# Redesigning a minibinder against a DUF488 family protein from Variovorax, one candidate at a time

The target is a DUF488 family protein from Variovorax, and the binder is a 91-residue minibinder.

Target sequence: MRAAVHSLISRSYPTRVSRRPRLKYAAGTLLVKRARDSISDDDGLRILVDRRWPAGMTKQRVGADLWLREAGPSIALQRWRCRLHTSSGWESFCRKYRAELAEHEDLLCLLDDLLCRSRLTLLFDASDASHNGAVVLRDVLNERRGRAEALWRSDA

Starting design: MSEEKIVTIELTDEERAVFGDYFLDEGGFVYEDYLFLLKILIPVFSFFEKKEKNGIPPDYDSDDEEDIKEFNKNVKSIRKKLEKVLEEAEE

Predicted structure:
């Protein structure tokens, strides 16, 4: 058994009394924010959607309520993206990541359900705030919601 | 004046470790809006339970069957405790 995994599983973390951010913000709002940016009381449920932890940051500084690793781009896709040095790679990245997300319909359904219950802020750790996995995931979730709304309106 | 309702969920050390791997709030498990929290947490833990092979973080050895089995056991235990608390709260 690997020491790192065994240490995390078998170690008792000190229980600290803390209050979670209040989860009373309007449902249906979906935000994207850098994990390194300041935490706001308006962020709602904060979900880290990267497969790797932001280097050098403590749990308190990131302030994620949930680390949903599987929602992030695969490590292989991130390596592929990092080897590209042109903006023309963004469209290909979006297509590849959307294909990865299509293999995880149950994950998308979970995120749809959470979004119906709370404001969500998707956290990312990338230098480009406009071209990253969290932006793509937000767009996918918004597209899914738009289709559901269109179906309900057609039944009126 | 309405009575304050306090809901307490006791987790083992192993369950707390699993909780900390996904919910990075290492504080107590009694929250002011406990019904809302339960309605968020139960779907999340149900999802992890169903994703047994893929629920472990990729930066760990996810191919270690013993670690996957232990993780899934704790996820299932947490989900059952959360559901029991929600059931009691709605009675």

Every structure and outcome below was computed, not measured. The effects on binding are a model's predictions, and laboratory experiments could disagree with them.

The target site mixes greasy and charged surface. Its leucines L23, L45, L66, L68, L107, L110 and L114 offer places for hydrophobic side chains, while K59, R69 and R117 bring positive charge and E70 and D106 negative charge. The starting design meets this surface mostly with its second helix. There, binder F47 packs against target L68, D106, L107 and L110, I40 sits against L45, L114 and R117, and V44 and F48 lean on the leucines nearby. Binder K51 forms a salt bridge with E70 and D106. At the other edge, Y22 on helix 1 packs against L66, L24 in the following loop rests on K59 and A64, and D59 in a later loop pairs with R69.

Each candidate below was made from the best design so far and compared with it.

1. The first candidate carried R16Y/Y22N/D33V. Its predicted binding was about the same as that of the starting design, which stayed the best so far. Binder Y22, on helix 1, had packed against target L66. N22 lost that packing, but its backbone formed a hydrogen bond with the backbone of W67. Positions 16 and 33 made no steady target contact before or after. Asparagine is smaller and more polar than tyrosine, so it probably suits a leucine less well, and the new backbone bond may have made up for the loss. The pose also shifted, bringing binder E32 against T15 and Y34 against V17.

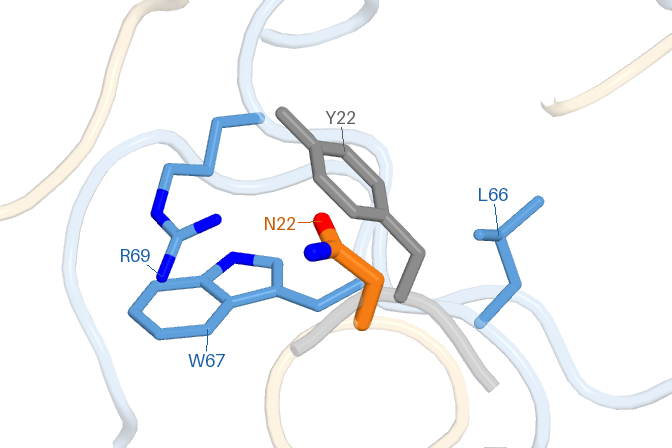
Close-up of Y22N, with the old side chain in gray, the new one in orange and target residues L66, W67 and R69 in blue. Dashes in these pictures mark polar contacts in a single prediction; some don't hold up in repeat predictions, and the text doesn't count them.

2. Next came D21M/F47L/P57Q, and the predicted effect was again neutral, so nothing was carried forward. In the middle of helix 2, F47 had packed on target L68, D106, L107 and L110. The shorter L47 kept only D106 and L107. M21, on helix 1, made slight contact with W67 and R69, where D21 had made none that was steady, while Q57 lost a light touch on R69. Leucine is smaller than phenylalanine but still hydrophobic, which may be why the swap was tolerated. In the shifted pose, binder Y22 gained a hydrogen bond to E70, while I40, V44 and F48 each lost a contact.

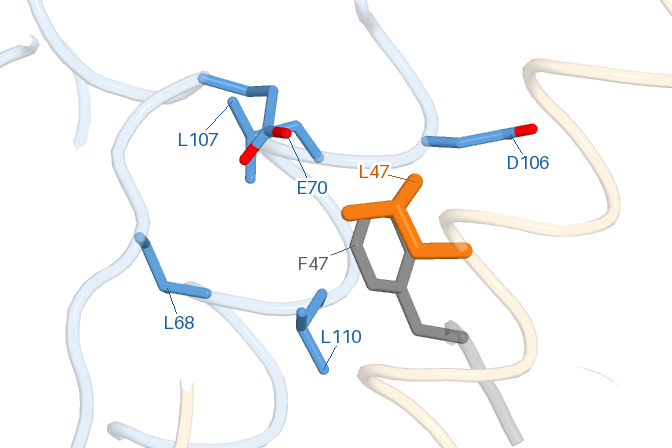
Close-up of F47L, with target residues L68, E70, D106, L107 and L110.

3. The third candidate, F36L/K51V, was predicted to bind about as tightly as the best design so far, which was kept. Both positions are on helix 2. F36 had packed on target L23, R117 and S118, and L36 held on to L23 alone. K51 had bridged E70 and D106, and V51 made only a passing contact with E70. Valine has no charge to offer these acids, yet the prediction did not suffer, so the salt bridge may have contributed little here. F48 also lost its packing on L66 as the pose shifted.

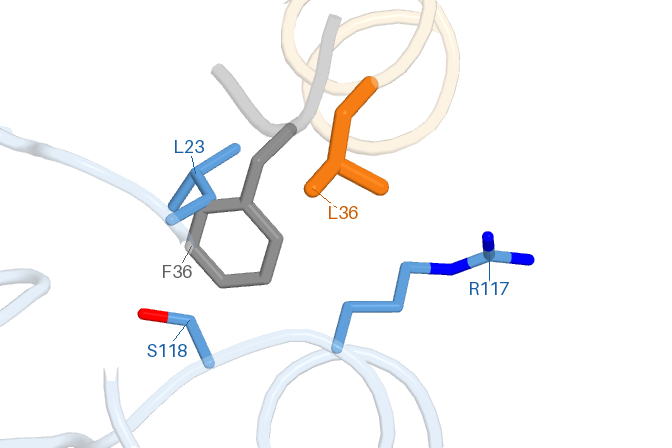
Close-up of F36L, with target residues L23, R117 and S118.

4. Y31S/K51V/N54G put valine at position 51 a second time, with different partners. No real change in binding was predicted, and the best design so far stood. V51 now had no steady target contact at all, so the salt bridge to E70 and D106 was gone completely. N54, about one turn further along helix 2, had lightly touched E70, and G54 did not. Position 31, in the second strand, made no steady contact with either residue. Together with the previous candidate, this hints that the model does not depend on the charge pairing at K51.

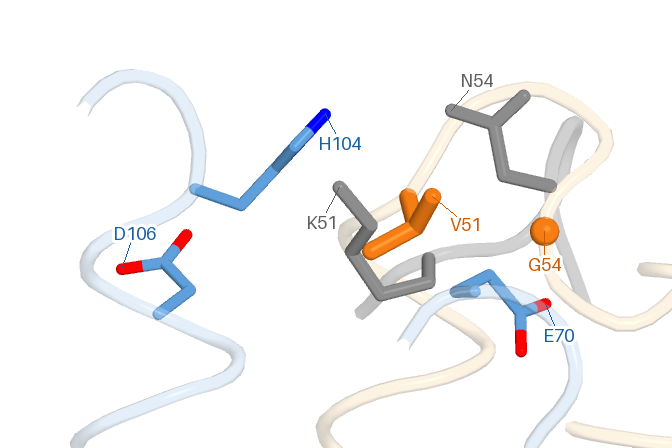
Close-up of K51V and N54G, with target residues E70, H104 and D106.

5. With Y31F/I40E/P58N, the candidate was a poorer predicted binder and was dropped. In the best design so far, I40 on helix 2 packed on target L45, L114 and R117. P58 lightly touched R51 and R69, and Y31 had no steady contact. The model could not place this variant with confidence, so there are no new contacts to interpret. A likely contributor is E40, since a charged side chain is a poor match for L45 and L114, even with R117 close by. The three changes were not separated.

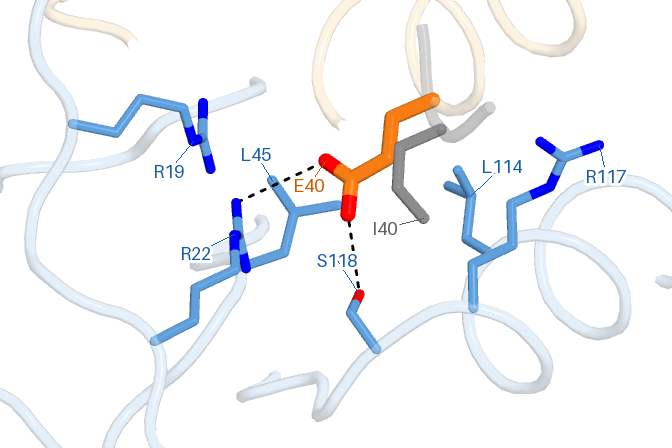
Close-up of I40E, with target residues R19, R22, L45, L114, R117 and S118.

6. The sixth candidate, E32D/P57I, came out level with the best design so far in predicted binding, and neither change was kept. E32, in the second strand, had only grazed target R19, and P57, in a loop, had only grazed R69. Both of those touches disappeared. Since neither residue was doing much at the interface, there was probably little to lose. The pose shifted as well: binder L24 gained packing on W67, while F48 gave up L66.

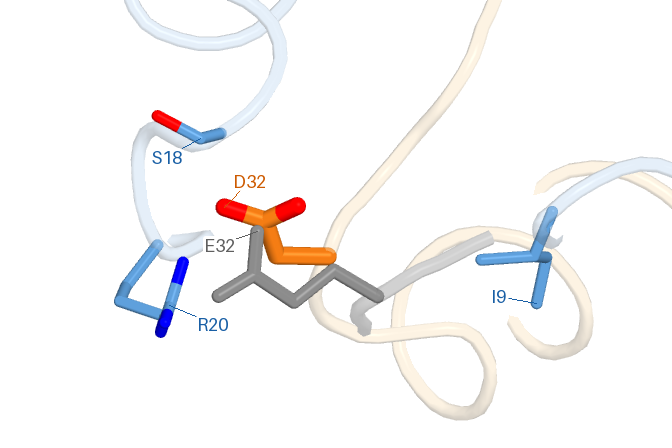
Close-up of E32D, with the old binder laid onto the new pose and target residues I9, S18 and R20.

7. D21Y/E32L was predicted to improve binding, and it became the best design so far, with both changes carried forward. D21, on helix 1, had made no steady target contact. Y21 packed on R69, and its backbone formed a hydrogen bond to the same residue. A tyrosine ring offers a broad surface for an arginine side chain to lie against, which may be part of the gain. L32 made no steady contact of its own. Elsewhere, L24 packed on W67, E26 formed a hydrogen bond to Q60 and V44 reached L110, while F48 lost L66. The two changes arrived together, so neither can claim the credit.

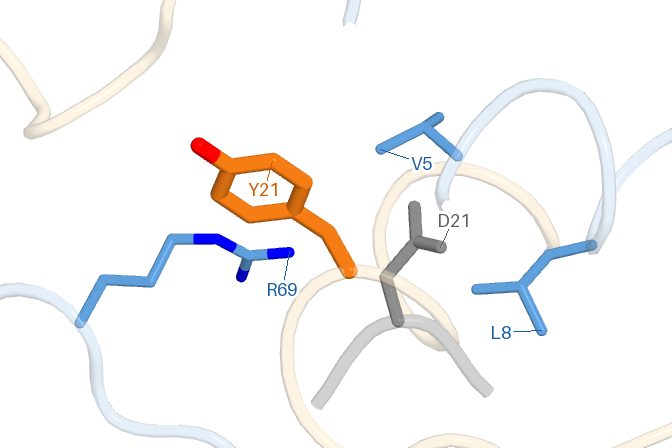
Close-up of D21Y, with target residues V5, L8 and R69.

8. Y22N/P43L/N54V was predicted to bind more weakly than the new best design, which was retained. N22 kept the backbone hydrogen bond with W67 that Y22 already made. On helix 2, L43 packed on target L110, D113 and L114, where P43 had made only light contacts, and V54 packed on E70. These look like gains, but the pose moved: K39 lost R117, V44 lost L114 and F48 lost L68. The new contacts may have come at the expense of established ones, though the contacts alone cannot say which change was responsible.

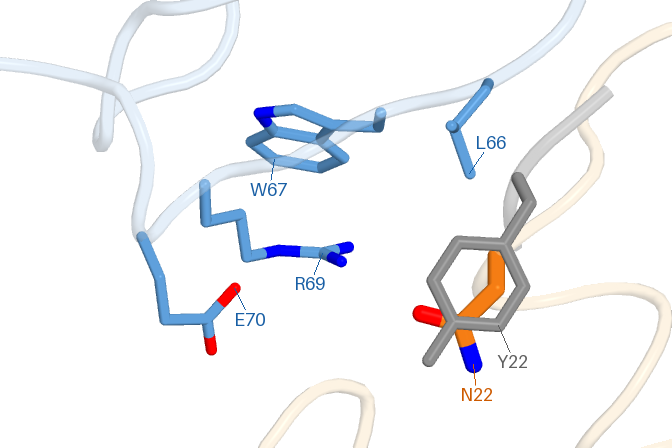
Close-up of Y22N in the later design, with target residues L66, W67, R69 and E70.

9. The ninth candidate combined F23M/F36I, and the predicted effect was negative, so the best design so far remained. F23, at the end of helix 1, had packed on target L66, and M23 turned to W53 and K59 instead. On helix 2, F36 had lightly touched L23 and L45, and I36 touched neither steadily. Isoleucine is smaller than phenylalanine and may simply fall short there. The shifted pose also cost binder D59 its salt bridge with R51, although F29, Y31 and F48 picked up contacts.

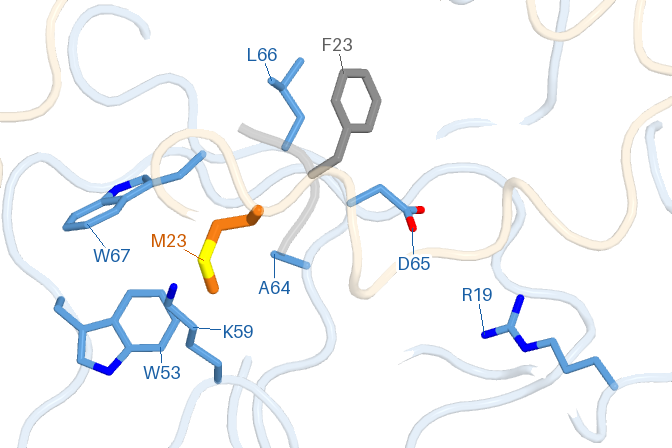
Close-up of F23M, with target residues R19, W53, K59, A64, D65, L66 and W67.

10. F23L/F47S was a far poorer predicted binder, and the design it came from was kept. F23 had packed on target L66, and F47 on D106, L107 and L110. No dependable placement was found for the variant, so its contacts cannot be read. Serine is small and polar, and probably cannot replace a large aromatic ring against two leucines. The change at position 23 was made at the same time, however, so the size of the drop cannot be pinned on S47 alone.

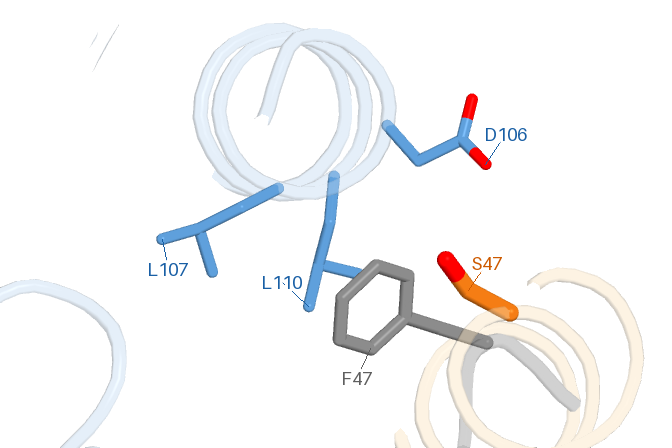
Close-up of F47S, with the variant laid onto the earlier design's pose and target residues D106, L107 and L110.

11. L24H/Y60M was predicted to impair binding, and neither change was adopted. L24, in the loop after helix 1, packed on target W53, K59 and W67, and H24 packed on the same three. Position 60 made no steady target contact with either residue. The direct contacts therefore explain little. Histidine is more polar than leucine, which may make it less at home beside the tryptophans. Away from the changes, E26 lost its hydrogen bond to Q60 and V44 lost L110.

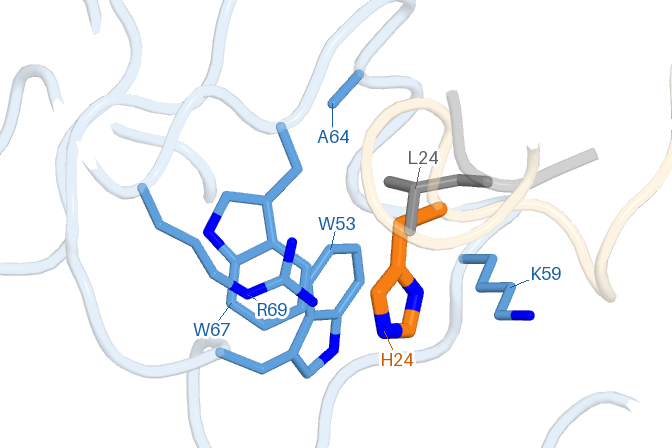
Close-up of L24H, with target residues W53, K59, A64, W67 and R69.

12. With I6N/L24Y/F47V, predicted binding was much weaker, and the best design so far was unchanged. I6, in the first strand, had no steady target contact. L24 had packed on W53, K59 and W67, and F47 on D106, L107 and L110. The model again offered no reliable pose. Valine is much smaller than phenylalanine and probably fills less of the space beside L107 and L110, but the changes at positions 6 and 24 may also have contributed.

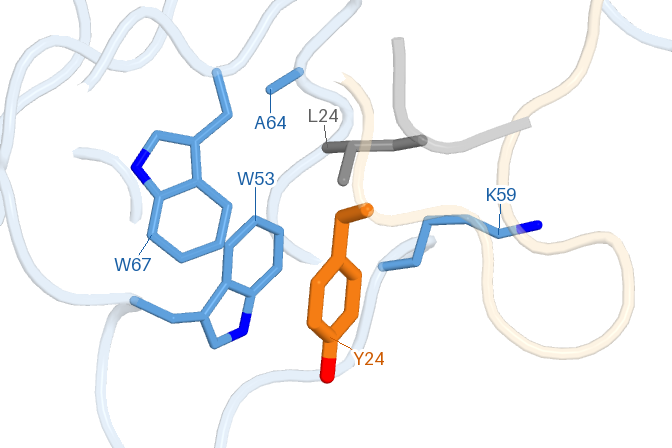
Close-up of L24Y, with target residues W53, K59, A64 and W67.

13. Y22L/K39W/P43D also had a strongly negative predicted effect, and it was set aside. Y22 had been joined to target W67 through a backbone hydrogen bond, K39 had packed on R117, and P43 had lightly touched L110, D113 and R117. The variant's position could not be modelled with confidence, so what became of these contacts is unknown. D43 would bring a negative charge close to the acid D113, which may be unfavorable, but nothing here separates it from the other two changes.

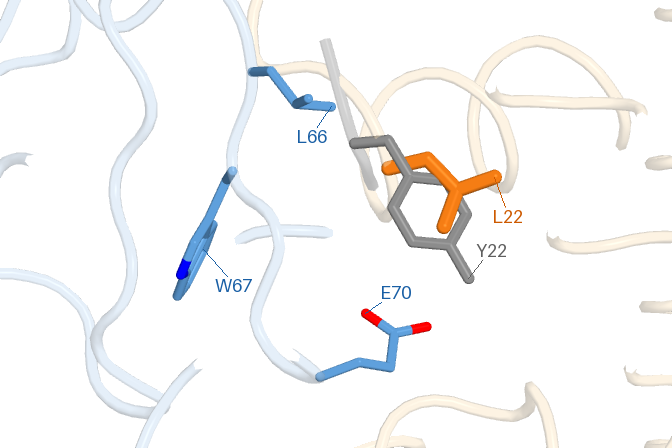
Close-up of Y22L, with the variant laid onto the earlier design's pose and target residues L66, W67 and E70.

14. A17Q/Y21R/E26A was predicted to bind more weakly, leaving the best design so far in place. R21 kept both the backbone hydrogen bond and the packing on target R69, but it set one positive charge close to another. That repulsion may account for part of the loss. Q17 gave up A17's slight contact with V5 and I9. In the loop, A26 lost E26's hydrogen bond to Q60, packing on G63 instead and bonding to D65 through its backbone. The whole pose differed, so the blame cannot be divided.

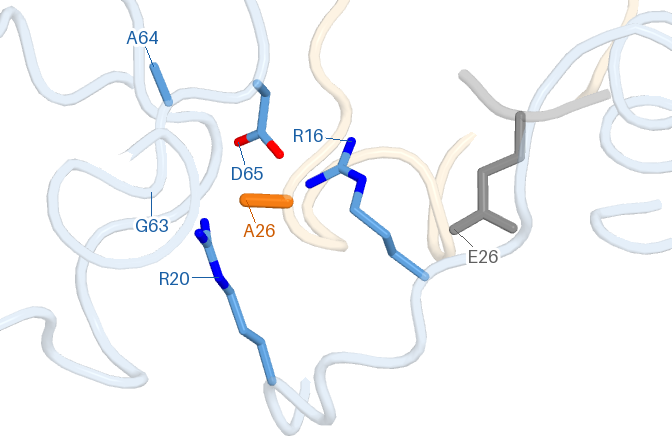
Close-up of E26A, with the old binder laid onto the new pose and target residues R16, R20, G63, A64 and D65.

15. For I6Q/G27K/V44F, predicted binding was essentially unchanged, and the changes were not carried forward. V44, on helix 2, had packed on target L66, L110 and L114, and the larger F44 kept the first two. Both side chains are hydrophobic, which may be why either is accepted among these leucines. Q6 made no steady contact, and K27 swapped light touches on P14 and T15 for one on L8. K39 gained a side-chain hydrogen bond to the backbone of L23, while E26 lost Q60 and F47 lost L107.

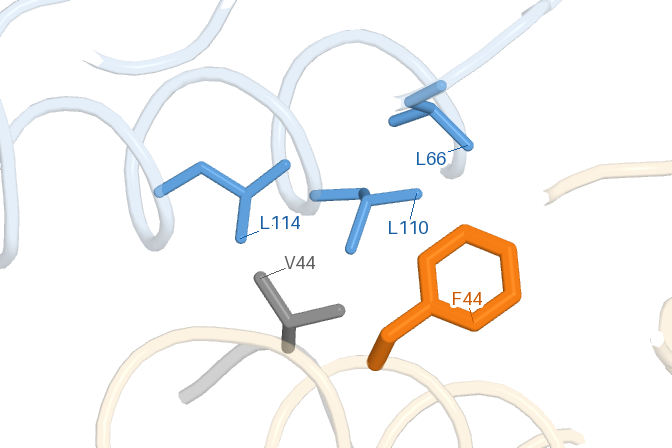
Close-up of V44F, with target residues L66, L110 and L114.

16. D13K/G28K/F47Y was a far better predicted binder, and all three changes were carried forward into a new best design. Y47 kept the packing on target D106, L107 and L110 and added a hydrogen bond to E70. Tyrosine retains the aromatic ring of phenylalanine and adds a hydroxyl group, which probably suits a site where leucines sit beside acids. K13 made no steady target contact, and K28 lost G28's light touch on the target's Y13. K39 also bonded to the backbone of L23, while E26 lost Q60 and F48 lost L68. As the three changes came together, Y47's share of the gain is unproven.

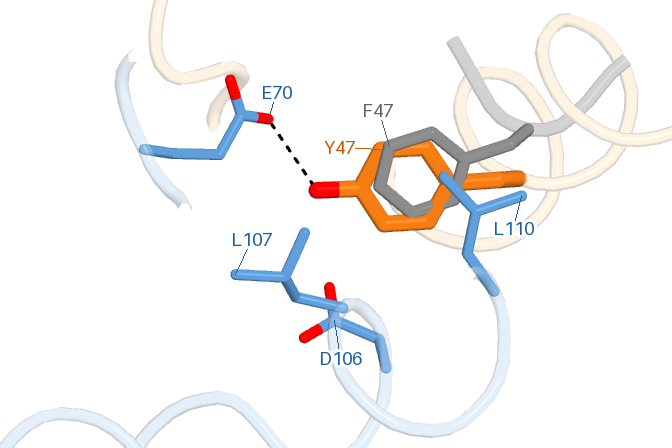
Close-up of F47Y, with target residues E70, D106, L107 and L110.

The last candidate is the overall best. It differs from the starting design by D13K/D21Y/G28K/E32L/F47Y, and its predicted binding is far better.

Final design: MSEEKIVTIELTKEERAVFGYYFLDEGKFVYLDYLFLLKILIPVFSYFEKKEKNGIPPDYDSDDEEDIKEFNKNVKSIRKKLEKVLEEAEE

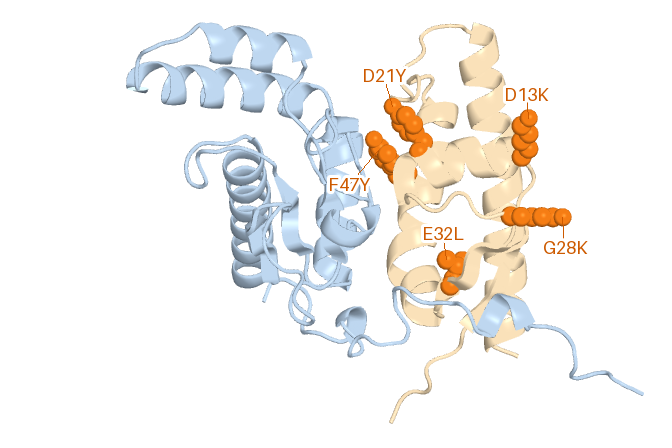
The whole final complex, with the target in pale blue, the binder in pale orange and the side chains that differ from the start as orange spheres.

What does this target want from a binder? The predictions favor a second helix that presents hydrophobic side chains to the target's leucines. Position 47 is the clearest case. A large aromatic residue fits beside L107 and L110, and tyrosine can also reach E70. Leucine was tolerated there, while serine and valine appeared only in candidates that fell far behind, always with other changes. Position 40 should probably stay hydrophobic, position 44 accepted valine or phenylalanine, and position 36 accepted phenylalanine or leucine against L23.

At the end of helix 1 and the start of the loop, the predictions favor tyrosine at 21 beside R69, phenylalanine at 23 and leucine at 24 near W53 and W67. Arginine at 21 and every replacement tried at 23 or 24 came in candidates that did worse, though never alone. Tyrosine at 22 is the safer choice: asparagine there was neutral once and part of a weaker candidate once.

Charge seems to matter less than expected in some places. Losing the K51 salt bridge twice made no predicted difference, and the final design does without the bond from E26 to Q60. Lysine at 39, which packs on R117 and bonds to the backbone of L23, looks worth keeping, as does proline at 43, although the evidence for both comes from combined changes. The things to avoid are a charge facing the leucines, a small side chain at position 47 and a positive charge beside R69.